Minibinder design against a DUF2147 domain-containing protein from Sphingomonadales

Target sequence: MQKQIRAVALTMLAGAAIAAAPAPAKAEESKASDPILGVWQNPAGTIEVKTQYCGRNLCGVVTEASPAAQADARRAGTDPLVGVHLLQNFVRVDTNAWSGTAFVPDMNVHVAAHISMIDADHLKISGCELGGLICKSQDWTKVR

Starting binder sequence: MSPNLRRLLSLPAPELLEVARRGEREPRVDPELLVALFAAIEAEEEPGTQYALKDAFRRLLQRYKAAEAQ

Folding the sequences together gives this model.
């Protein structure tokens, strides 16, 4: 029996947004059709994050959170959770990959994170701590 | 796997929390304790116990990362 679902905010690296630095204006201008932009939901279904550009970098802002997710974040020092930048300063490092920083609200920590777009409606967000001794990845689903 | 990590991974959550509490008083954070706490958080179903594990992990991780930055 798998019991780790409740660790969604802890063990789940919050996920997805894109940015293109000196990228051509065309790359930025096509962002309205860019598959990385949208509203994404974590595996537990407790948080929704809207990906958008914050300057040249991709960011992700919490737009919805379950009461339980909000309580976990508040216990760790984040209140309100809606409006928080879960994804910060993500820079594109490959066609379907980004690197940046994720904020984990229920643990009140920032972790280096990586986003891989699996397809238009699925992305994988991963991160490691302690030089690779602790790693976690999550599959997020586009909901709009 | 080291004998220390094997021992830590075998501890029930209440005992692991006591080890963590003592570890907070140590001058250096044991990275294997952080690994064990992370695993325990993922396995824990009781919310109160899970919150306690998260709190211990957060405090020790923050100390560990602060020491690495210096």
């Amino acid at each position: 029996m798998q019991k780790q679902i409740r660790a969604v905010a802890l063990t789940m690296l919050a996920g997805a947004a894109i940015a293109a630095a000196p990228a051509p204006a065309k790359a930025e201008e096509s962002k309205a059709s860019d598959p990385i932009l949208g509203v994404w939901q974590n595996p537990a279904g407790t948080i929704e994050v809207k990906t958008q550009y914050c300057g040249r970098n991709l960011c992700g802002v919490v737009t919805e959170a379950s009461p339980a997710a909000q309580a976990d974040a508040r216990r760790a020092g984040t209140d309100p959770l809606v409006g928080v930048h879960l994804l910060q300063n993500f820079v594109r490092v490959d066609t379907n990959a980004w690197s940046g920083t994720a904020f984990v609200p229920d643990m009140n920590v920032h972790v280096a994170a990586h986003i891989s777009m699996i397809d238009a409606d699925h992305l994988k967000i991963s991160g490691c701590e302690l030089g690779g001794l602790i790693c976690k990845s999550q599959d997020w689903t586009k909901v709009r | 796997m080291s004998p220390n990590l094997r021992r830590l991974l075998s501890l029930p959550a209440p005992e692991l929390l006591e080890v963590a509490r003592r570890g907070e008083r140590e001058p250096r954070v044991d990275p294997e304790l952080l690994v064990a706490l992370f695993a325990a958080i993922e396995a824990e179903e009781e919310p109160g116990t899970q919150y306690a594990l998260k709190d211990a992990f957060r405090r020790l991780l923050q100390r560990y990362k602060a020491a690495e930055a210096q």

All structures and effects described here are computational predictions for the binding interface, not measurements.

1. With A43D in the binder, predicted affinity is about unchanged. Neither alanine nor aspartate at this helix 3 position makes steady contact with the target, so the new charge has no evident partner. Binder Arg58 picks up a contact with target Asn108 to no clear benefit. The starting design remains the template, the best design so far and the basis of the next candidate.

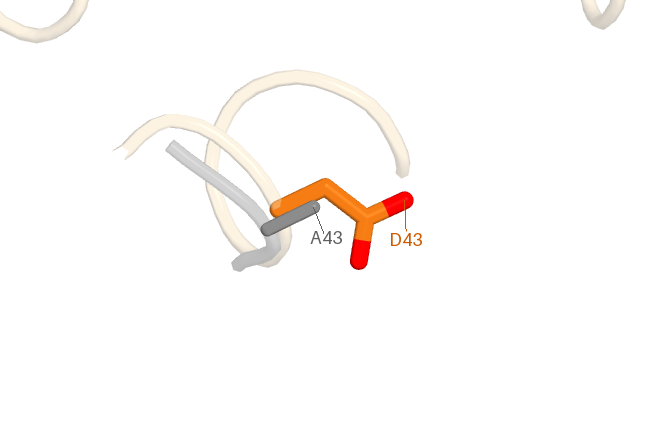
A43D, with no target residue near enough to draw; close-ups show the old side chain in gray, the new one in orange and target residues in blue. Throughout, dashed lines are the polar contacts of just the one model drawn; the text goes by what most predictions agree on, which may be fewer bonds.

2. The A43E candidate ranks about level with the template. Glutamate reaches farther than aspartate but still finds no steady contact with the target. Position 43 appears to lie outside the interface, and alanine stays.

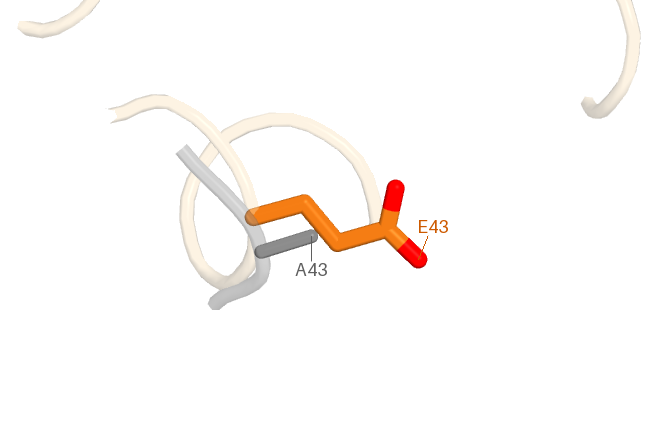
A43E, with no target residue close enough to be shown.

3. K65R, in helix 4, is predicted to bind better. Like lysine, arginine forms a salt bridge with target Glu129 and a hydrogen bond to the backbone of target His110, though the packing against Glu129 is lost. Its broad guanidinium group may serve both partners with better geometry. Nearby contacts also rearrange: binder Arg58 moves from target Met107 to Asn108 and Val109, binder Lys54 picks up Met107, and binder Leu61 leaves Val109. This candidate becomes the template.

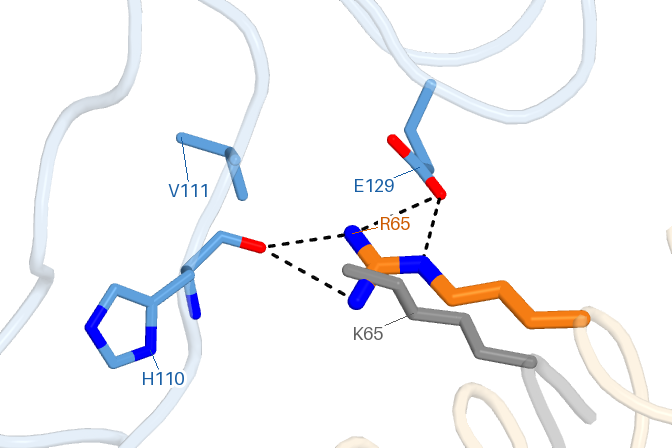
K65R with target His110, Val111 and Glu129.

4. Combining E46D, Q50R and Y51T leaves predicted affinity much as it was. Binder positions 46, in a loop, and 50, in helix 4, have no steady target contact before or after. Thr51 rests against target Arg75 as the larger tyrosine did. Binder Lys54 gains a salt bridge with target Asp72 but stops packing against Asp106, while binder Arg58 trades target Asn108 and Val109 for Ala76 and Met107. These exchanges may cancel, and the template is unchanged.

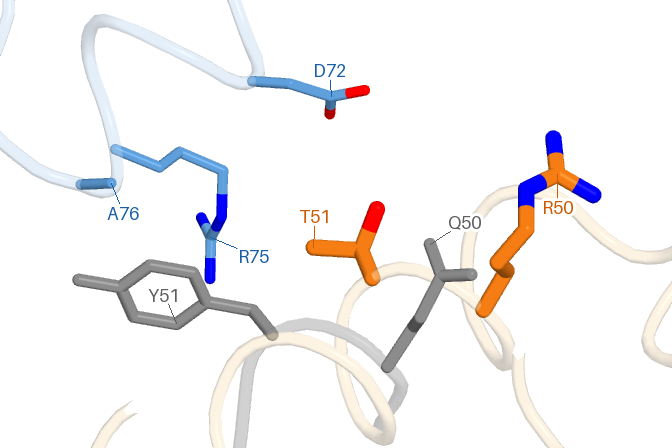
Y51T and Q50R with target Asp72, Arg75 and Ala76.

5. With Q50R, Y51T and F57L, predicted affinity rises. In helix 4, Leu57 keeps the phenylalanine's contact with target Met107 but gives up Ile134, and the binder shifts on the target. Arg50 has no steady contact, Thr51 lies against target Arg75, and binder Lys54 and Arg58 rearrange as in candidate 4. That comparison hints that a smaller side chain at 57 lets the helix settle better, although F57L is not tested alone. All three substitutions enter the template.

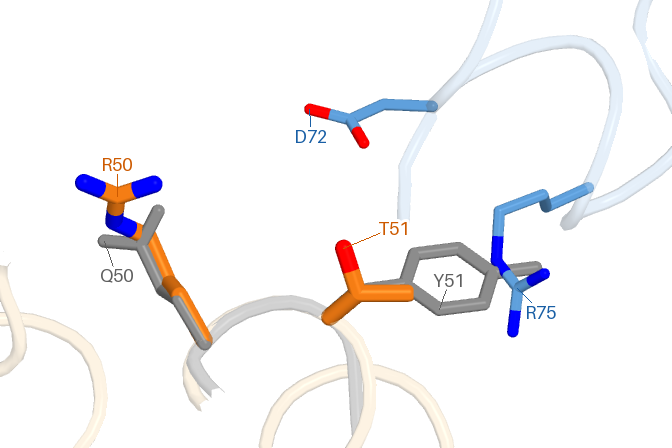
Y51T and Q50R with target Asp72 and Arg75, the old binder laid onto the new pose.

6. The candidate carrying F38I, L61Y and R65F is expected to be a much weaker binder. Phe65 has no steady target contact, forfeiting arginine's links to target Val109, His110 and Glu129. In helix 3, Ile38 keeps target Ile134 but loses Lys136. Tyr61 adds target Leu130 to its contacts with Val109 and Glu129, and the pose shifts. The lost polar bonds are a plausible cause, but the three effects cannot be separated here. None is kept.

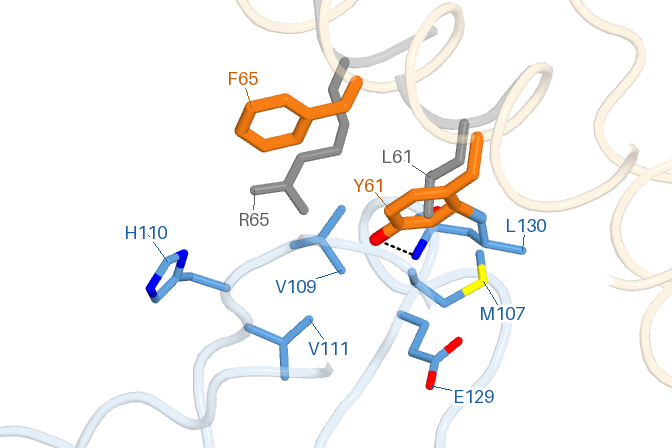
L61Y and R65F with target Met107, Val109, His110, Val111, Glu129 and Leu130.

7. E42F lowers predicted affinity. The helix 3 glutamate forms a salt bridge with target Lys136, whereas phenylalanine only lies against that lysine. Nonpolar contact seems a poor replacement for the charge pair, even with binder Arg65 gaining some packing against target Glu129. Glu42 stays.

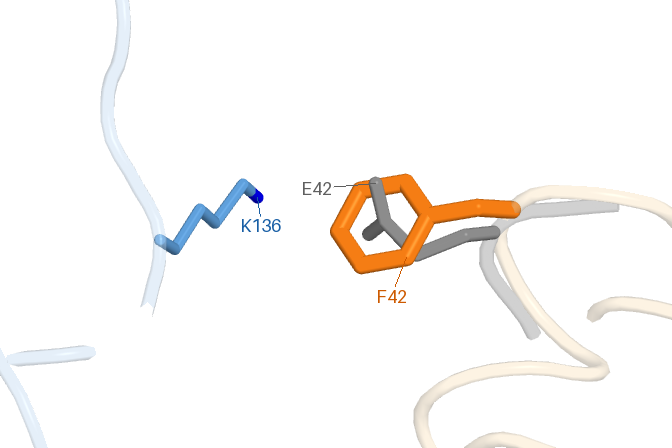
E42F beside target Lys136.

8. The R65M candidate ranks worse than the template. Methionine preserves the contact with target Val109, but it can neither pair with Glu129 nor donate a hydrogen bond to the His110 backbone. A long, flexible side chain is apparently not enough without the charged tip, and arginine is retained.

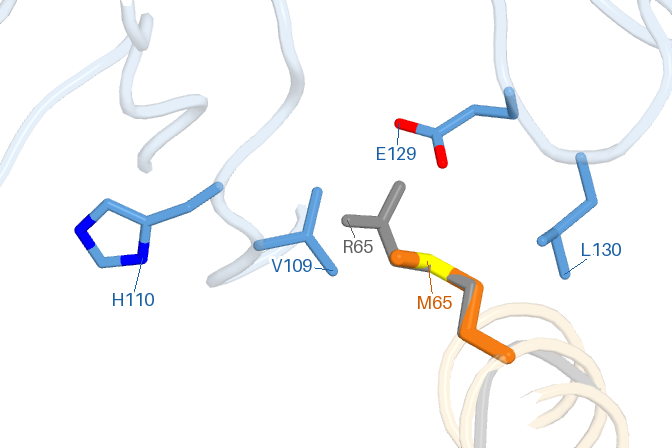
R65M with target Val109, His110, Glu129 and Leu130, the old binder laid onto the new pose.

9. With L34F, Q62E and Y64F together, predicted affinity falls sharply. Phe34 in helix 3 and Phe64 in helix 4 both contact target Leu130, as their predecessors did. Glu62 loses the glutamine's marginal contact with target Met107 and Asn108. Such small contact changes do not explain so large a drop, and the set is discarded.

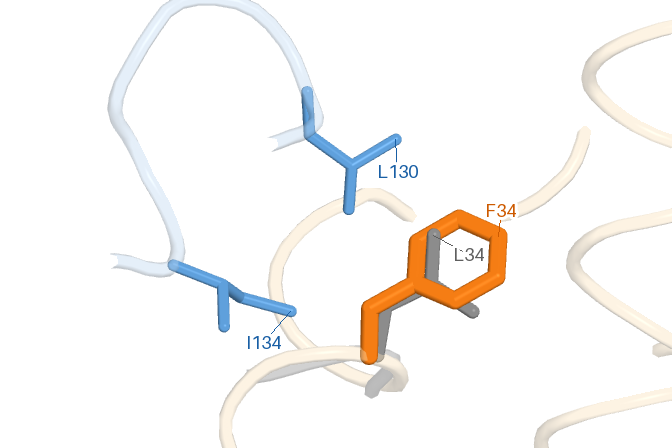
L34F with target Leu130 and Ile134.

10. D55E is predicted to bind worse. The helix 4 aspartate makes a salt bridge with target Arg75, while glutamate touches that arginine without forming one. The charge is the same, so the extra methylene probably carries the carboxylate out of position. The template keeps Asp55.

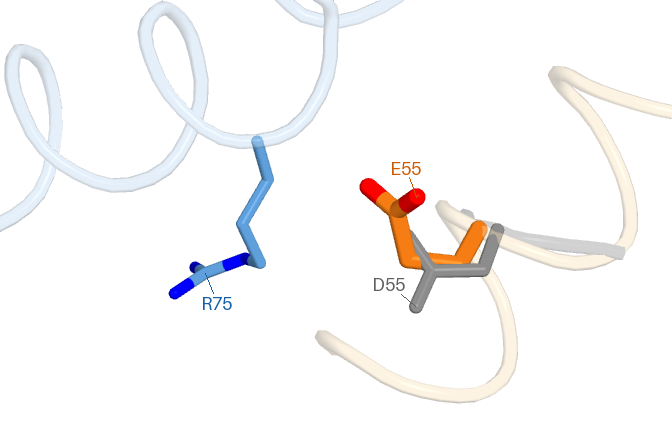
D55E beside target Arg75.

11. For F38Y, T51E and Y64R, predicted affinity decreases greatly. Tyr38 hydrogen-bonds to target Glu129 and contacts Leu130 and Ile134, but leaves Lys136. Glu51 pairs with target Arg75 yet sits near the like-charged Asp72, and Arg64 only grazes target Leu130. The pose shifts, and binder Arg65 loses its hold on target Val109, His110 and Glu129. Binder Arg58 gains a hydrogen bond to the target Asp106 backbone but approaches the positive Arg75. The new bonds seem to cost more than they return, and the template stands.

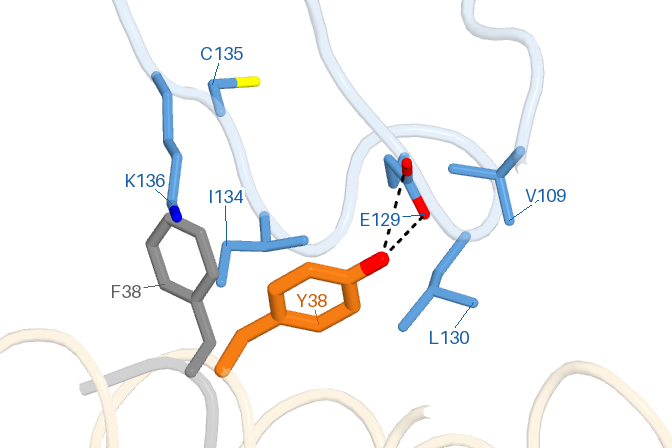
F38Y with target Val109, Glu129, Leu130, Ile134, Cys135 and Lys136.

12. L34F, V35R and F38T, all in helix 3, give a candidate that ranks far worse. Thr38 scarcely reaches target Ile134 and loses Lys136, both of which phenylalanine covered. Arg35 brushes target Leu133 but loses valine's light contact with Ile134. Phe34 adds Ile134, and binder Leu61 gains target Leu130. Polar side chains probably suit this hydrophobic patch poorly, though L34F, shared with candidate 9, may also contribute. All three are dropped.

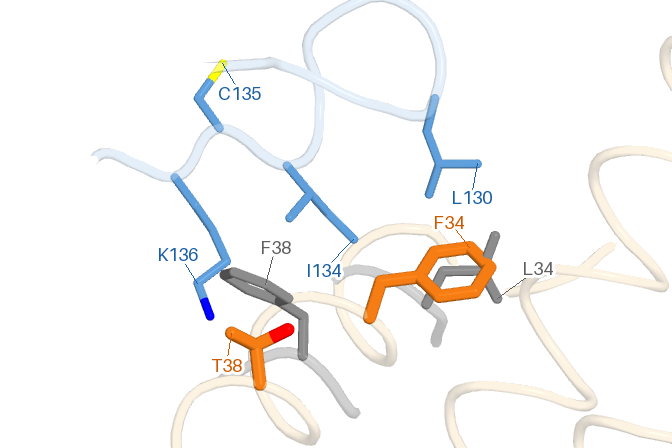
F38T and L34F with target Leu130, Ile134, Cys135 and Lys136.

13. R65F on its own is expected to bind far more weakly. The ring lies against target Val109 and Glu129, but the salt bridge and the hydrogen bond to the His110 backbone are gone. It may also shield the Glu129 carboxylate from water without offering a partner. This substitution could therefore account for much of the drop in candidate 6, and Arg65 stays.

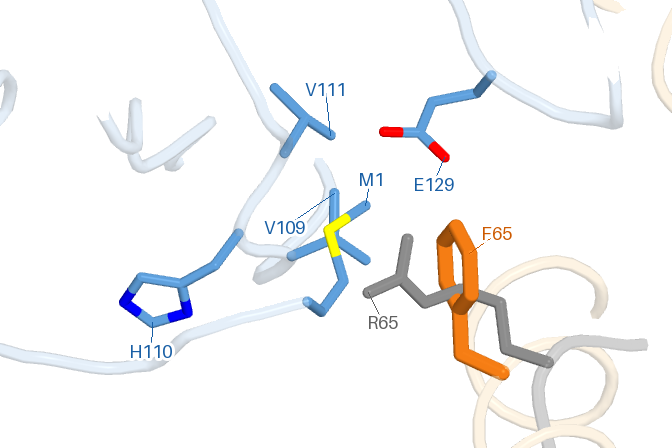
R65F with target Met1, Val109, His110, Val111 and Glu129.

14. With P31W, F38L and T51Y, the candidate ranks far below the template. In the template, Pro31 skims target Leu130 and Leu133, Phe38 covers Ile134 and Lys136, and Thr51 meets Arg75. The new complex cannot be placed reliably, so there are no new contacts to compare. Earlier templates accommodate Tyr51, which casts tentative suspicion on the two helix 3 substitutions. None is carried forward.

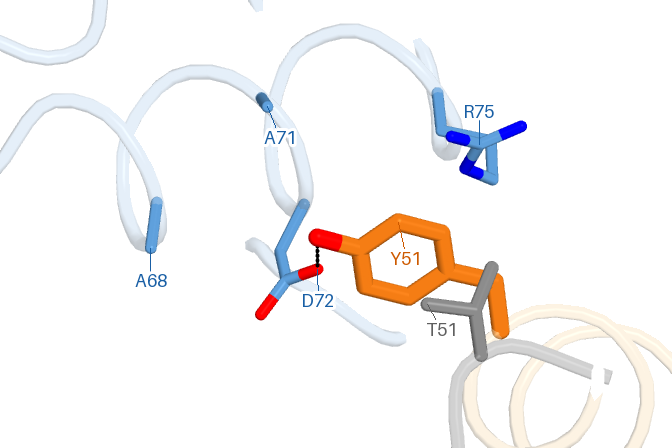
T51Y with target Ala68, Ala71, Asp72 and Arg75.

15. L57M increases predicted affinity. Both side chains contact target Met107, so the contacts alone do not explain the gain. Unbranched, flexible methionine may fit this spot more closely than either branched leucine or the original rigid phenylalanine. This candidate is the new template.

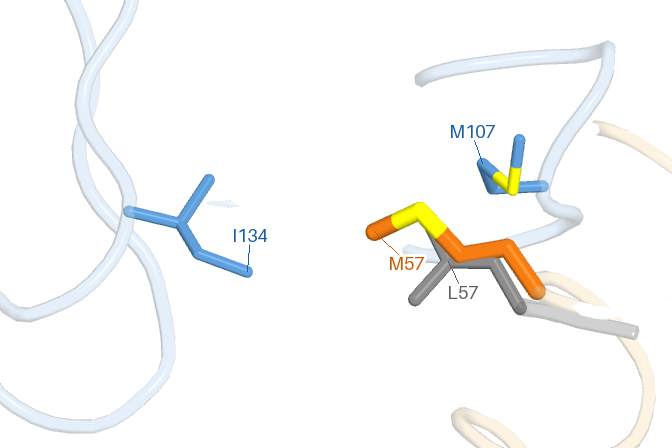
L57M with target Met107 and Ile134.

16. With L34T, predicted affinity drops steeply. Leucine sits against target Leu130, whereas the shorter, more polar threonine makes only glancing contact with Leu130 and Ile134. The lost hydrophobic packing is the likely cause, and threonine's lower helix propensity may add to it. Leu34 is retained.

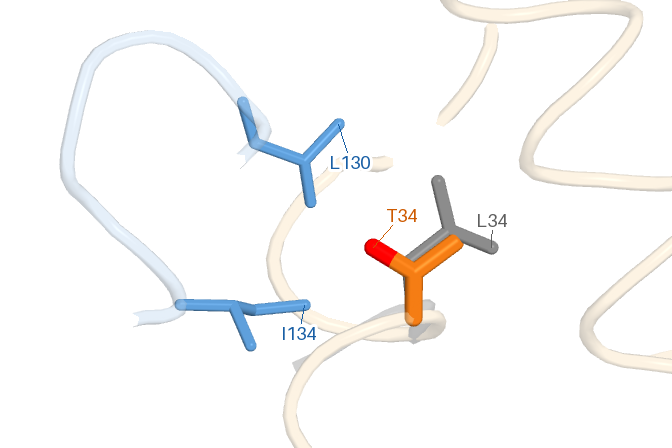
L34T with target Leu130 and Ile134.

17. Y64F makes little difference to predicted affinity. Either ring contacts target Leu130, so the hydroxyl appears dispensable. This suggests that the drop in candidate 9 owes more to L34F, Q62E or both. The template keeps tyrosine.

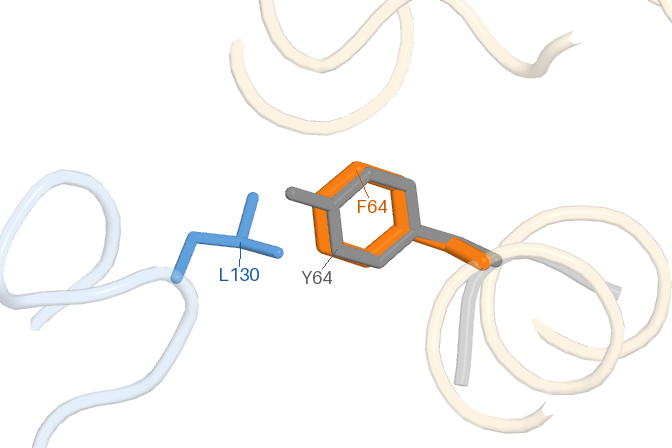
Y64F beside target Leu130.

The best design overall is candidate 15, which carries Q50R, Y51T, F57M and K65R relative to the start. It ranks far better than the starting design, and its interface is predicted with confidence.

Final binder sequence: MSPNLRRLLSLPAPELLEVARRGEREPRVDPELLVALFAAIEAEEEPGTRTALKDAMRRLLQRYRAAEAQ

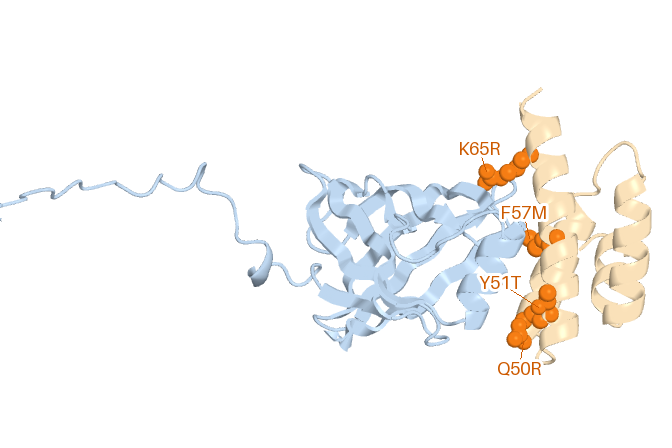
The whole final complex, with the target in pale blue, the binder in pale orange and the side chains that differ from the start as orange spheres.

The predictions favor a hydrophobic center flanked by well-placed charges. Binder Leu34, Val35, Phe38 and Tyr64 cover the target's Leu130, Leu133 and Ile134. Leucine is preferred at 34, and either tyrosine or phenylalanine serves at 64. Every candidate that replaces Phe38 ranks far worse, though always with other substitutions present. Against target Met107, binder position 57 does best with methionine, supported by Arg58, while binder Leu61 lies against target Val109 and Glu129.

Among the polar contacts, the predictions favor arginine at binder position 65, where it engages target Glu129 and the His110 backbone. They also favor an acid at 42 for target Lys136, and aspartate over glutamate at 55 for target Arg75. In the final model, binder Lys54 pairs with target Asp72 and Asp106, and binder Gln62 hydrogen-bonds to the backbone of target Met107 and Asn108, though neither is tested alone. Binder positions 43, 46 and 50 make no steady contact. The changes to avoid, by these predictions, are nonpolar replacements at 42 or 65, a longer acid at 55, and small polar side chains facing the hydrophobic patch.